Engineer: Our target is a phage tail fiber protein from Maridesulfovibrio, possibly just one domain of it. The site consists mostly of strands and loops near its C-terminal end, where a 70-residue minibinder pairs its own strands and rests two helices.

Target sequence: MDTCKSVYLKDKLAAHVLKGVVYQPPEKVWLALFCSGILETDSEAVKLQKNGAIMAALRIGDLVAAKELPLSSNYERQQILFGSNPVNGKLLNSEEVRFPQFTSDAGLVSHFAVMDSFTEGSVLYFGQLELSRLVYMGDTFHVRLETLSIEDG

Starting binder: GRVRARLRSNVISDVKRDIEYDDEVEAQMSLAQMKRYRRFMRRLAEAGLLTRENASEYAQQFLAAERARQ

The two are predicted to dock like this:
């Protein structure tokens, strides 16, 4: 599945590169998680519609419509570290990303975003998880070393 | 060129023994099967039968039983 840059990031990069407008990169980038609301009883058409709606919302940075996981479940965005230089436009997380233990069911976690802030902020990159994961109360969500990649090309 | 973002993940359940749900195993399952798998493993852990050493065998046992179920 190809990932996308948000409209926000596309516009910032184009203005920076082609018009010389200053873009100040964020000091830290954060991994955010989203739940499609797909149910096992949904038709394939409904599943497709739900996935498409989240992708459209992430593209324009509408985090409410994208259904970011609620803070009330003990969810909080986690910092991503990209320690290596890009190789042919590709970066991999240099440390694991581990979310706090959930205090309520999160459901089917299906999408992610790279954010420029711990709270609120703008979507930079986003994508669908390679495998949507069920996350129940008491679970942790874990991204191992080098299993989050951002590649331009 | 197109921008790609890929994310592989694991889920670890906090039962008496931390149960790791491997993405490669769950990738073989429908959502309904995944829910049954989580319940199957949780029951084993609650009964004290699940260890790190036997988790892979139980996962394969579950998959075999699901294939027979069709």
């Amino acid at each position: 599945m190809d990932t996308c840059k948000s409209v926000y990031l596309k516009d910032k990069l184009a203005a920076h590169v082609l018009k010389g407008v200053v873009y100040q990169p964020p000091e830290k980038v954060w991994l955010a998680l989203f739940c499609s609301g797909i149910l096992e009883t949904d038709s394939e058409a409904v599943k497709l519609q739900k996935n498409g709606a989240i992708m459209a919302a992430l593209r324009i940075g509408d985090l409410v419509a994208a259904k970011e996981l609620p803070l009330s479940s003990n969810y909080e965005r986690q910092q991503i570290l990209f320690g290596s230089n890009p190789v042919n436009g590709k970066l991999l997380n240099s440390e694991e990303v581990r979310f706090p233990q959930f205090t309520s069911d999160a459901g089917l976690v299906s999408h992610f975003a790279v954010m420029d802030s711990f709270t609120e902020g703008s979507v930079l990159y986003f994508g669908q998880l390679e495998l949507s994961r069920l996350v129940y109360m008491g679970d942790t969500f874990h991204v191992r070393l080098e299993t989050l990649s951002i590649e331009d090309g | 060129g197109r921008v790609r973002a890929r994310l592989r993940s694991n889920v670890i359940s906090d039962v008496k023994r931390d149960i790791e749900y491997d993405d490669e195993v769950e990738a073989q399952m429908s959502l309904a099967q995944m829910k049954r798998y989580r319940r199957f493993m949780r029951r084993l852990a609650e009964a004290g039968l699940l260890t790190r050493e036997n988790a892979s065998e139980y996962a394969q046992q579950f998959l075999a039983a699901e294939r027979a179920r069709q």

Analyst: The structures and binding effects are all computed rather than measured, and could be mistaken.

Engineer: The first design combines I12->Y, E20->Q and L31->N. Binder I12 pairs its backbone with target T140, E20 forms a salt bridge with target R144, and L31 nestles against target L39, E40, L108 and L134. Does predicted affinity go up or down?

Analyst: Down, a long way, and no reliable bound arrangement emerges. Putting polar asparagine against a leucine-rich patch may be costly, as may removing the charge at 20, but the effects can't be separated.

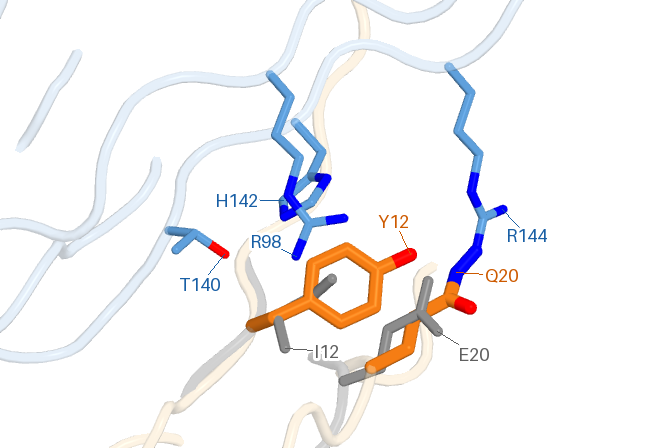
I12->Y and E20->Q near target R98, T140, H142 and R144, with old side chains gray, new ones orange and target residues blue. Each close-up shows one of several predicted models, with close polar atoms joined by dashes; only those that persist from model to model count as bonds in the text.

Engineer: Next come A5->F, D22->E and A27->W. Binder A5 touches target F112, D22 grazes target R133 and R144, and A27 lies against target L131. Can these mutations be regarded as beneficial for modelled binding?

Analyst: No, they are highly detrimental, and the binder's placement becomes uncertain. Large rings may not fit where the alanines sit, though no single mutation can be blamed.

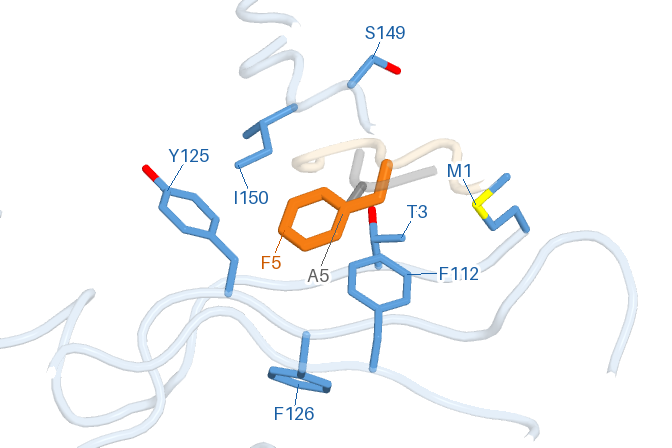
A5->F among target F112, Y125, F126 and I150.

Engineer: Binder V15, in a loop, has no lasting target contact. What's your verdict on V15->E: a help, a hindrance or neither?

Analyst: A help to predicted binding. The glutamate forms a salt bridge with target R98 and leans on T140, so an idle position probably becomes useful. With E15, this is the best design so far.

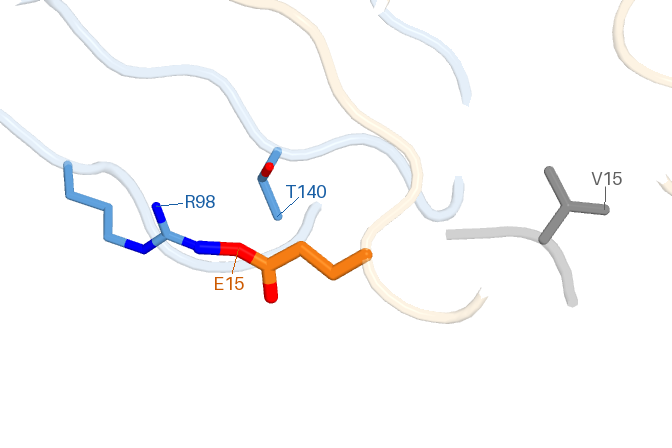
V15->E by target R98 and T140, with the old binder laid onto the new pose.

Engineer: Binder L7, in the first strand, sits among target F112, L129, V143 and L148. Does L7->H push predicted affinity up or down?

Analyst: Sharply down, with no dependable model of the complex. That pocket is hydrophobic, and likely suits leucine much better than a polar ring needing hydrogen-bond partners.

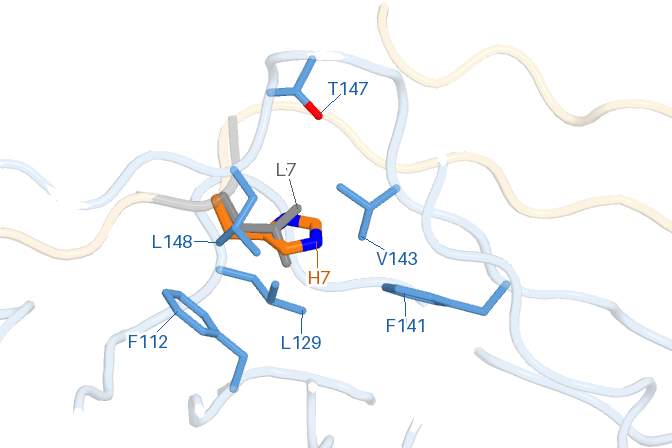
L7->H amid target F112, L129, V143 and L148.

Engineer: Binder R38, on the second helix, forms a salt bridge with target D139, bonds to the backbone of target L134 and touches Y136, though it is near the target's positive R133. Is R38->V expected to be beneficial?

Analyst: No, strongly detrimental, and the binder finds no convincing position. A short, purely nonpolar side chain is probably a poor match for this partly polar surface.

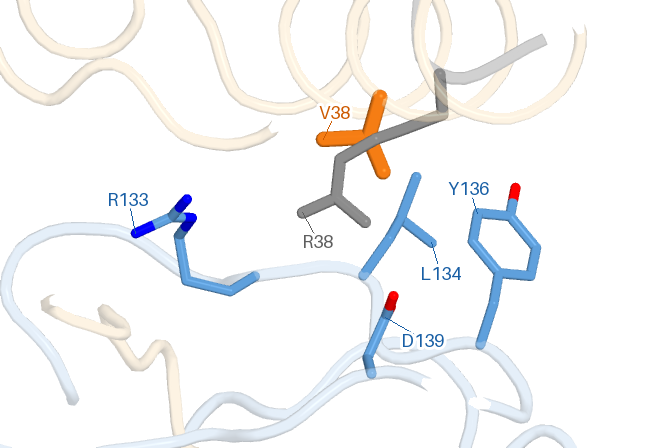
R38->V laid onto the earlier design's pose, near target R133, L134, Y136 and D139.

Engineer: Binder S13, in the second strand, hydrogen-bonds to target T140 through both backbone and side chain. Is S13->I a help, a hindrance or neither?

Analyst: A predicted help. Isoleucine keeps the backbone pairing and rests against target H142. That packing, and its preference for strands, may explain the gain, even though binder E15 loses its salt bridge. I13 joins E15 in the best design so far.

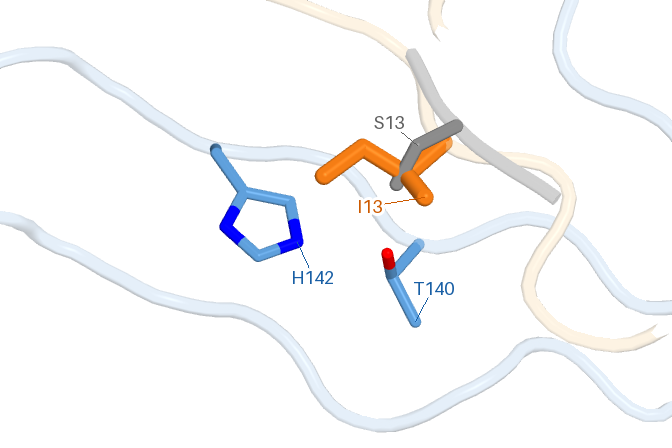
S13->I beside target T140 and H142.

Engineer: Its neighbor I12 now lies against target R133, D139 and F141. Which way does I12->G move computed affinity?

Analyst: Neither direction, it seems. Glycine gives up the packing but makes backbone hydrogen bonds with target T140, which may compensate. I12 stays.

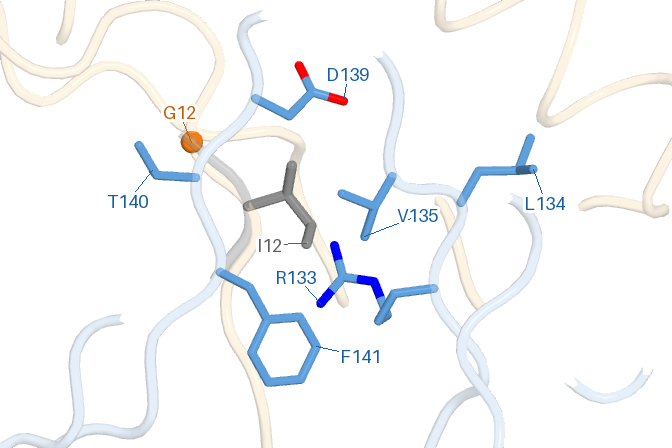
I12->G near target R133, D139, T140 and F141.

Engineer: Binder M34, on the second helix, touches target L131. Does M34->R benefit modelled engagement?

Analyst: No, it is inconsequential. Arginine still touches target L131 and adds a hydrogen bond to the backbone of S132. Its long stem probably stands in for methionine, while the new bond may merely replace one to water. M34 remains.

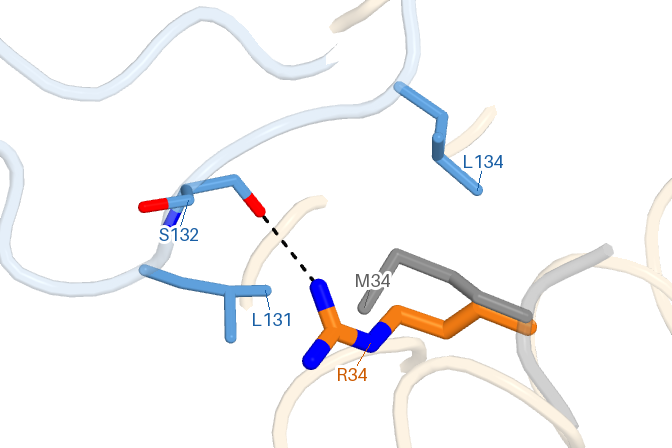
M34->R alongside target L131, S132 and L134.

Engineer: Now R6->M, L7->Q and R38->I together. Binder R6 and R38 form salt bridges with target E130 and D139 respectively, and binder L7 fills the hydrophobic pocket. Your verdict?

Analyst: A hindrance to predicted binding. Both salt bridges vanish, although I38 still meets target L134 and Y136. Glutamine occupies the pocket and bonds to target T147. Burying its amide may be costly, but the other mutations could contribute.

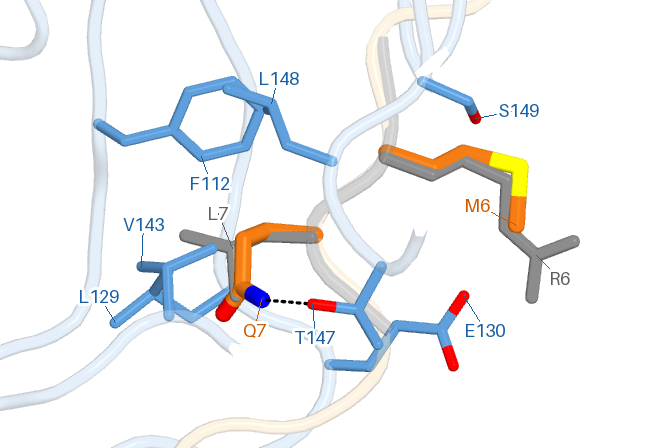
L7->Q and R6->M near target F112, L129, E130 and T147.

Engineer: Binder S56, on the third helix, makes no consistent contact with the target. Does S56->A raise or lower expected affinity?

Analyst: Neither, apparently. Alanine doesn't engage the target either, which is presumably why. It isn't carried forward.

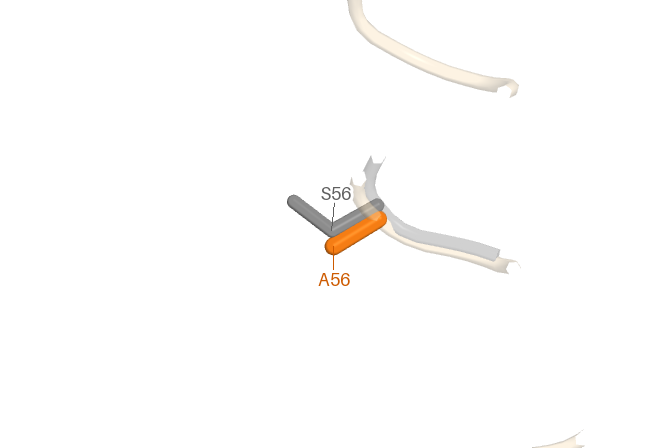
S56->A, with no target residue close enough to draw.

Engineer: Consider R6->Y, L7->M and S9->T. Binder R6 pairs with target E130, L7 sits in the pocket, and loop residue S9 bonds to target R144 and T147. Is the combination beneficial?

Analyst: No, it makes little difference to predicted binding and is set aside. Tyrosine hydrogen-bonds to target E130, methionine fills the pocket and reaches target F141, and threonine keeps only the backbone bond to target T147. The pocket seems to accept another flexible hydrophobic residue, although gains and losses could be cancelling.

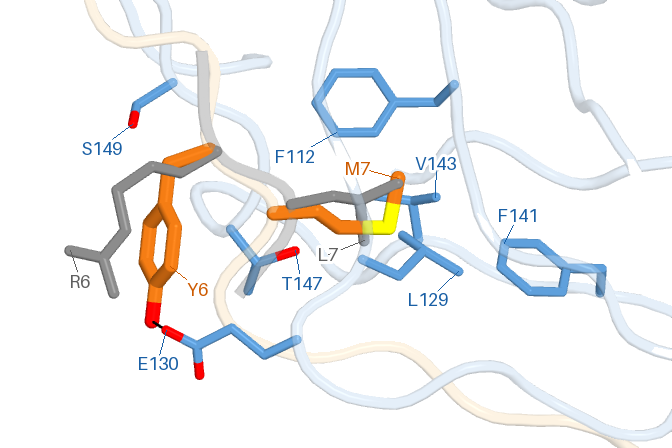
L7->M and R6->Y by target F112, E130, F141 and V143.

Engineer: Binder V3, in the opening loop, contacts target C4, K5, Y125 and D152. Does V3->G help, hinder or do neither?

Analyst: Neither, really, in the predictions. Glycine only brushes the two ends of the target chain, suggesting that valine's packing at this edge contributes little. V3 is retained.

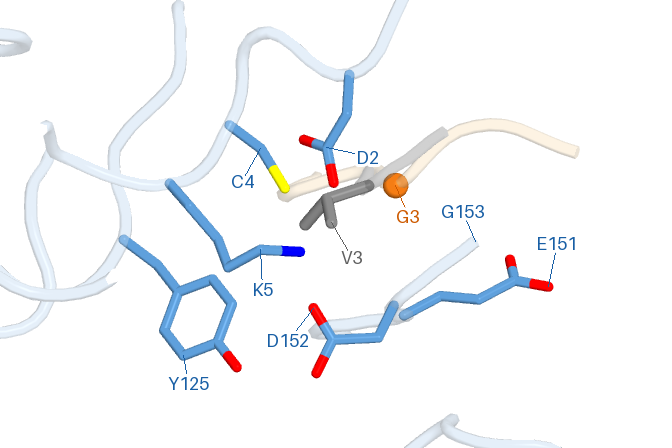
V3->G near target C4, K5, Y125 and D152.

Engineer: Take N10->A, V11->K and R38->H. In the binder's second strand, N10 bonds to target R133 and R144 and touches F141, while V11 lies against target H142 and R144. Binder R38 bridges to target D139, near R133. Up or down for predicted affinity?

Analyst: Up. Lysine adds a salt bridge with target E96 and preserves valine's contacts. Alanine still touches target F141 and bonds through its backbone to target R133. Histidine rests on target L134 and Y136, losing the salt bridge but also the like-charge encounter. The new charge pair and reduced repulsion may both help, though neither is isolated. All three mutations enter the best design so far.

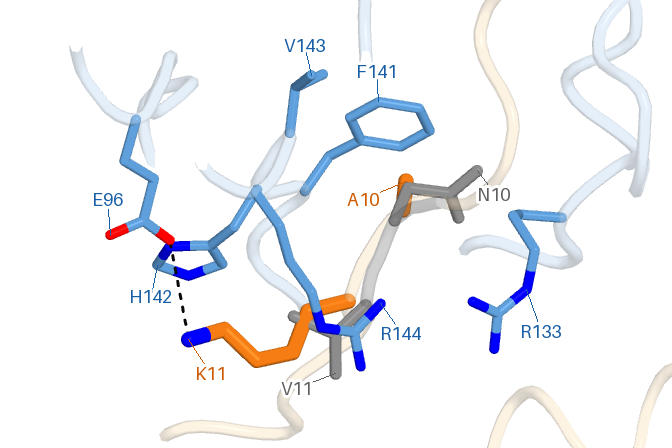
V11->K and N10->A with target E96, R133, F141 and H142.

Engineer: Binder E26, on the first helix, forms a salt bridge with target R133. Can E26->D be considered beneficial?

Analyst: No, it is detrimental to computed binding. Aspartate keeps that bridge, but the one between binder K11 and target E96 disappears. Perhaps the shorter side chain makes the binder shift to reach its partner.

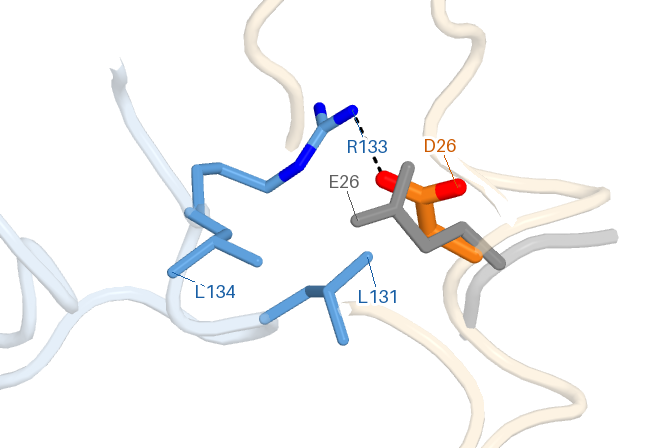
E26->D next to target L131, R133 and L134.

Engineer: Binder D14, in the second strand, sits near target D139, another negative charge. How would you judge D14->S: help, hindrance or neither?

Analyst: A large hindrance, as modelled. Serine hardly reaches target G138 and D139, and binder E15 loses its backbone pairing with target G138. Removing a repulsion would normally help, so the contacts explain this poorly. Aspartate may support the local backbone shape.

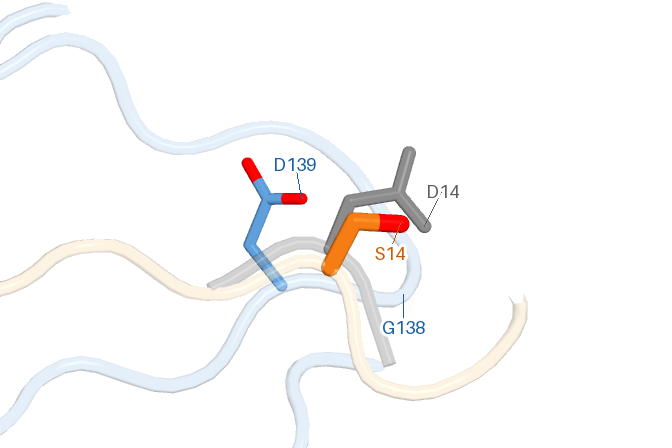
D14->S beside target G138 and D139.

Engineer: Back in the first strand, binder A5 touches target F112. In your opinion, where does A5->N send predicted affinity?

Analyst: In neither direction, it seems. Asparagine bonds to the target backbone at C4, F126 and E151 and contacts F112, Y125 and I150. Binder V3 loses packing, however, so this may be an even trade. A5 stays.

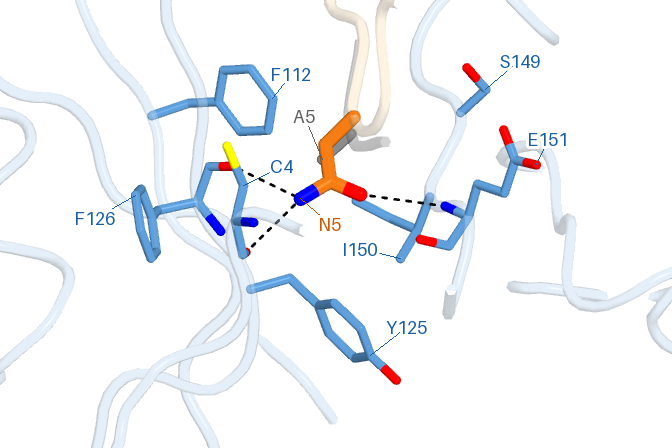
A5->N among target C4, F112, F126 and E151.

Engineer: What about A5->H, L7->Q and M34->K? Binder A5 meets target F112, L7 occupies the pocket, and M34 now touches target L134. Beneficial for engagement?

Analyst: No, they are predicted to be very detrimental. Histidine bonds to the backbone of target C4 and E151 but leaves F112, and binder V3 loses packing. Glutamine stays in the pocket, while lysine touches target L134 and bonds to the backbone of S132. A buried amide and crowding at position 5 are plausible causes, neither established.

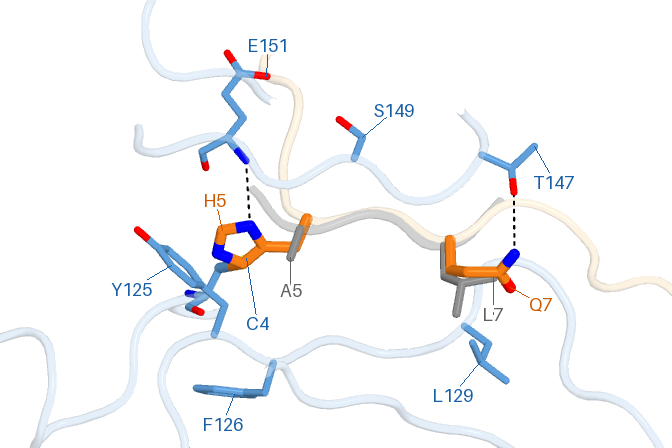
A5->H and L7->Q near target C4, Y125, L129 and E151.

Engineer: Binder H38 rests on target L134 and Y136. Could you give me your verdict on H38->F?

Analyst: A hindrance to expected binding. Phenylalanine touches the same residues, and binder R42 gains contact with target Y136, so lost packing isn't an evident cause. This spot may prefer a side chain with some polarity.

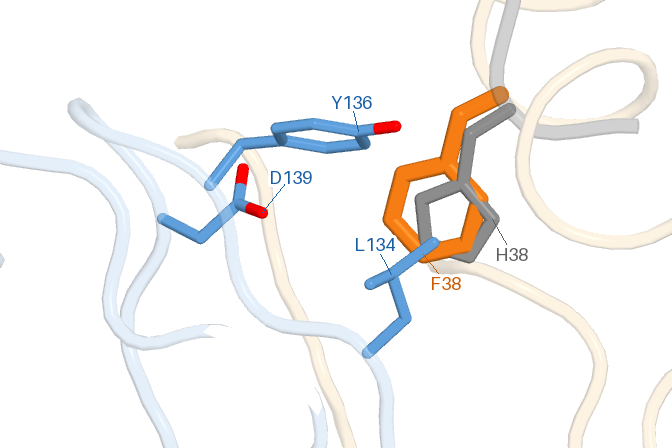
H38->F by target L134, Y136 and D139.

Engineer: Which design comes out best overall?

Analyst: The one carrying N10->A, V11->K, S13->I, V15->E and R38->H. Its predicted binding is far better than the starting binder's, and its interface is modelled with confidence.

Final binder: GRVRARLRSAKIIDEKRDIEYDDEVEAQMSLAQMKRYHRFMRRLAEAGLLTRENASEYAQQFLAAERARQ

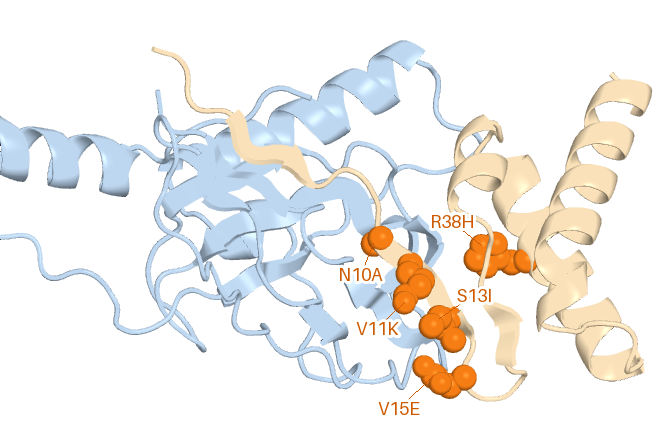
The whole final complex, with the target pale blue, the binder pale orange and side chains that differ from the start as orange spheres.

Engineer: So what does this target want from a binder?

Analyst: The predictions favor backbone pairing along the target's C-terminal strands, through binder positions 4, 6, 8, 11, 13 and 15. They favor a hydrophobic anchor at 7, leucine or possibly methionine, in the pocket of target F112, L129, V143 and L148. Isoleucine beats serine at 13, and glutamate beats valine at 15. Alanine at 10, lysine at 11 and histidine at 38 are favored as a group, with the lysine reaching target E96.

On the binder's helices, L31 covers a leucine-rich patch, while D23 and E26 meet target R144 and R133. Of these, only E26 is varied alone, and the longer acid is preferred.

The predictions argue against polar residues at binder position 7, purely nonpolar ones at 38, and trading D14 for serine. Rings at 5 or 27 are suspect, though they appear only in combinations. The single mutations at 3, 12, 34 and 56, like asparagine at 5, change little, so adding or removing a contact doesn't by itself change predicted binding.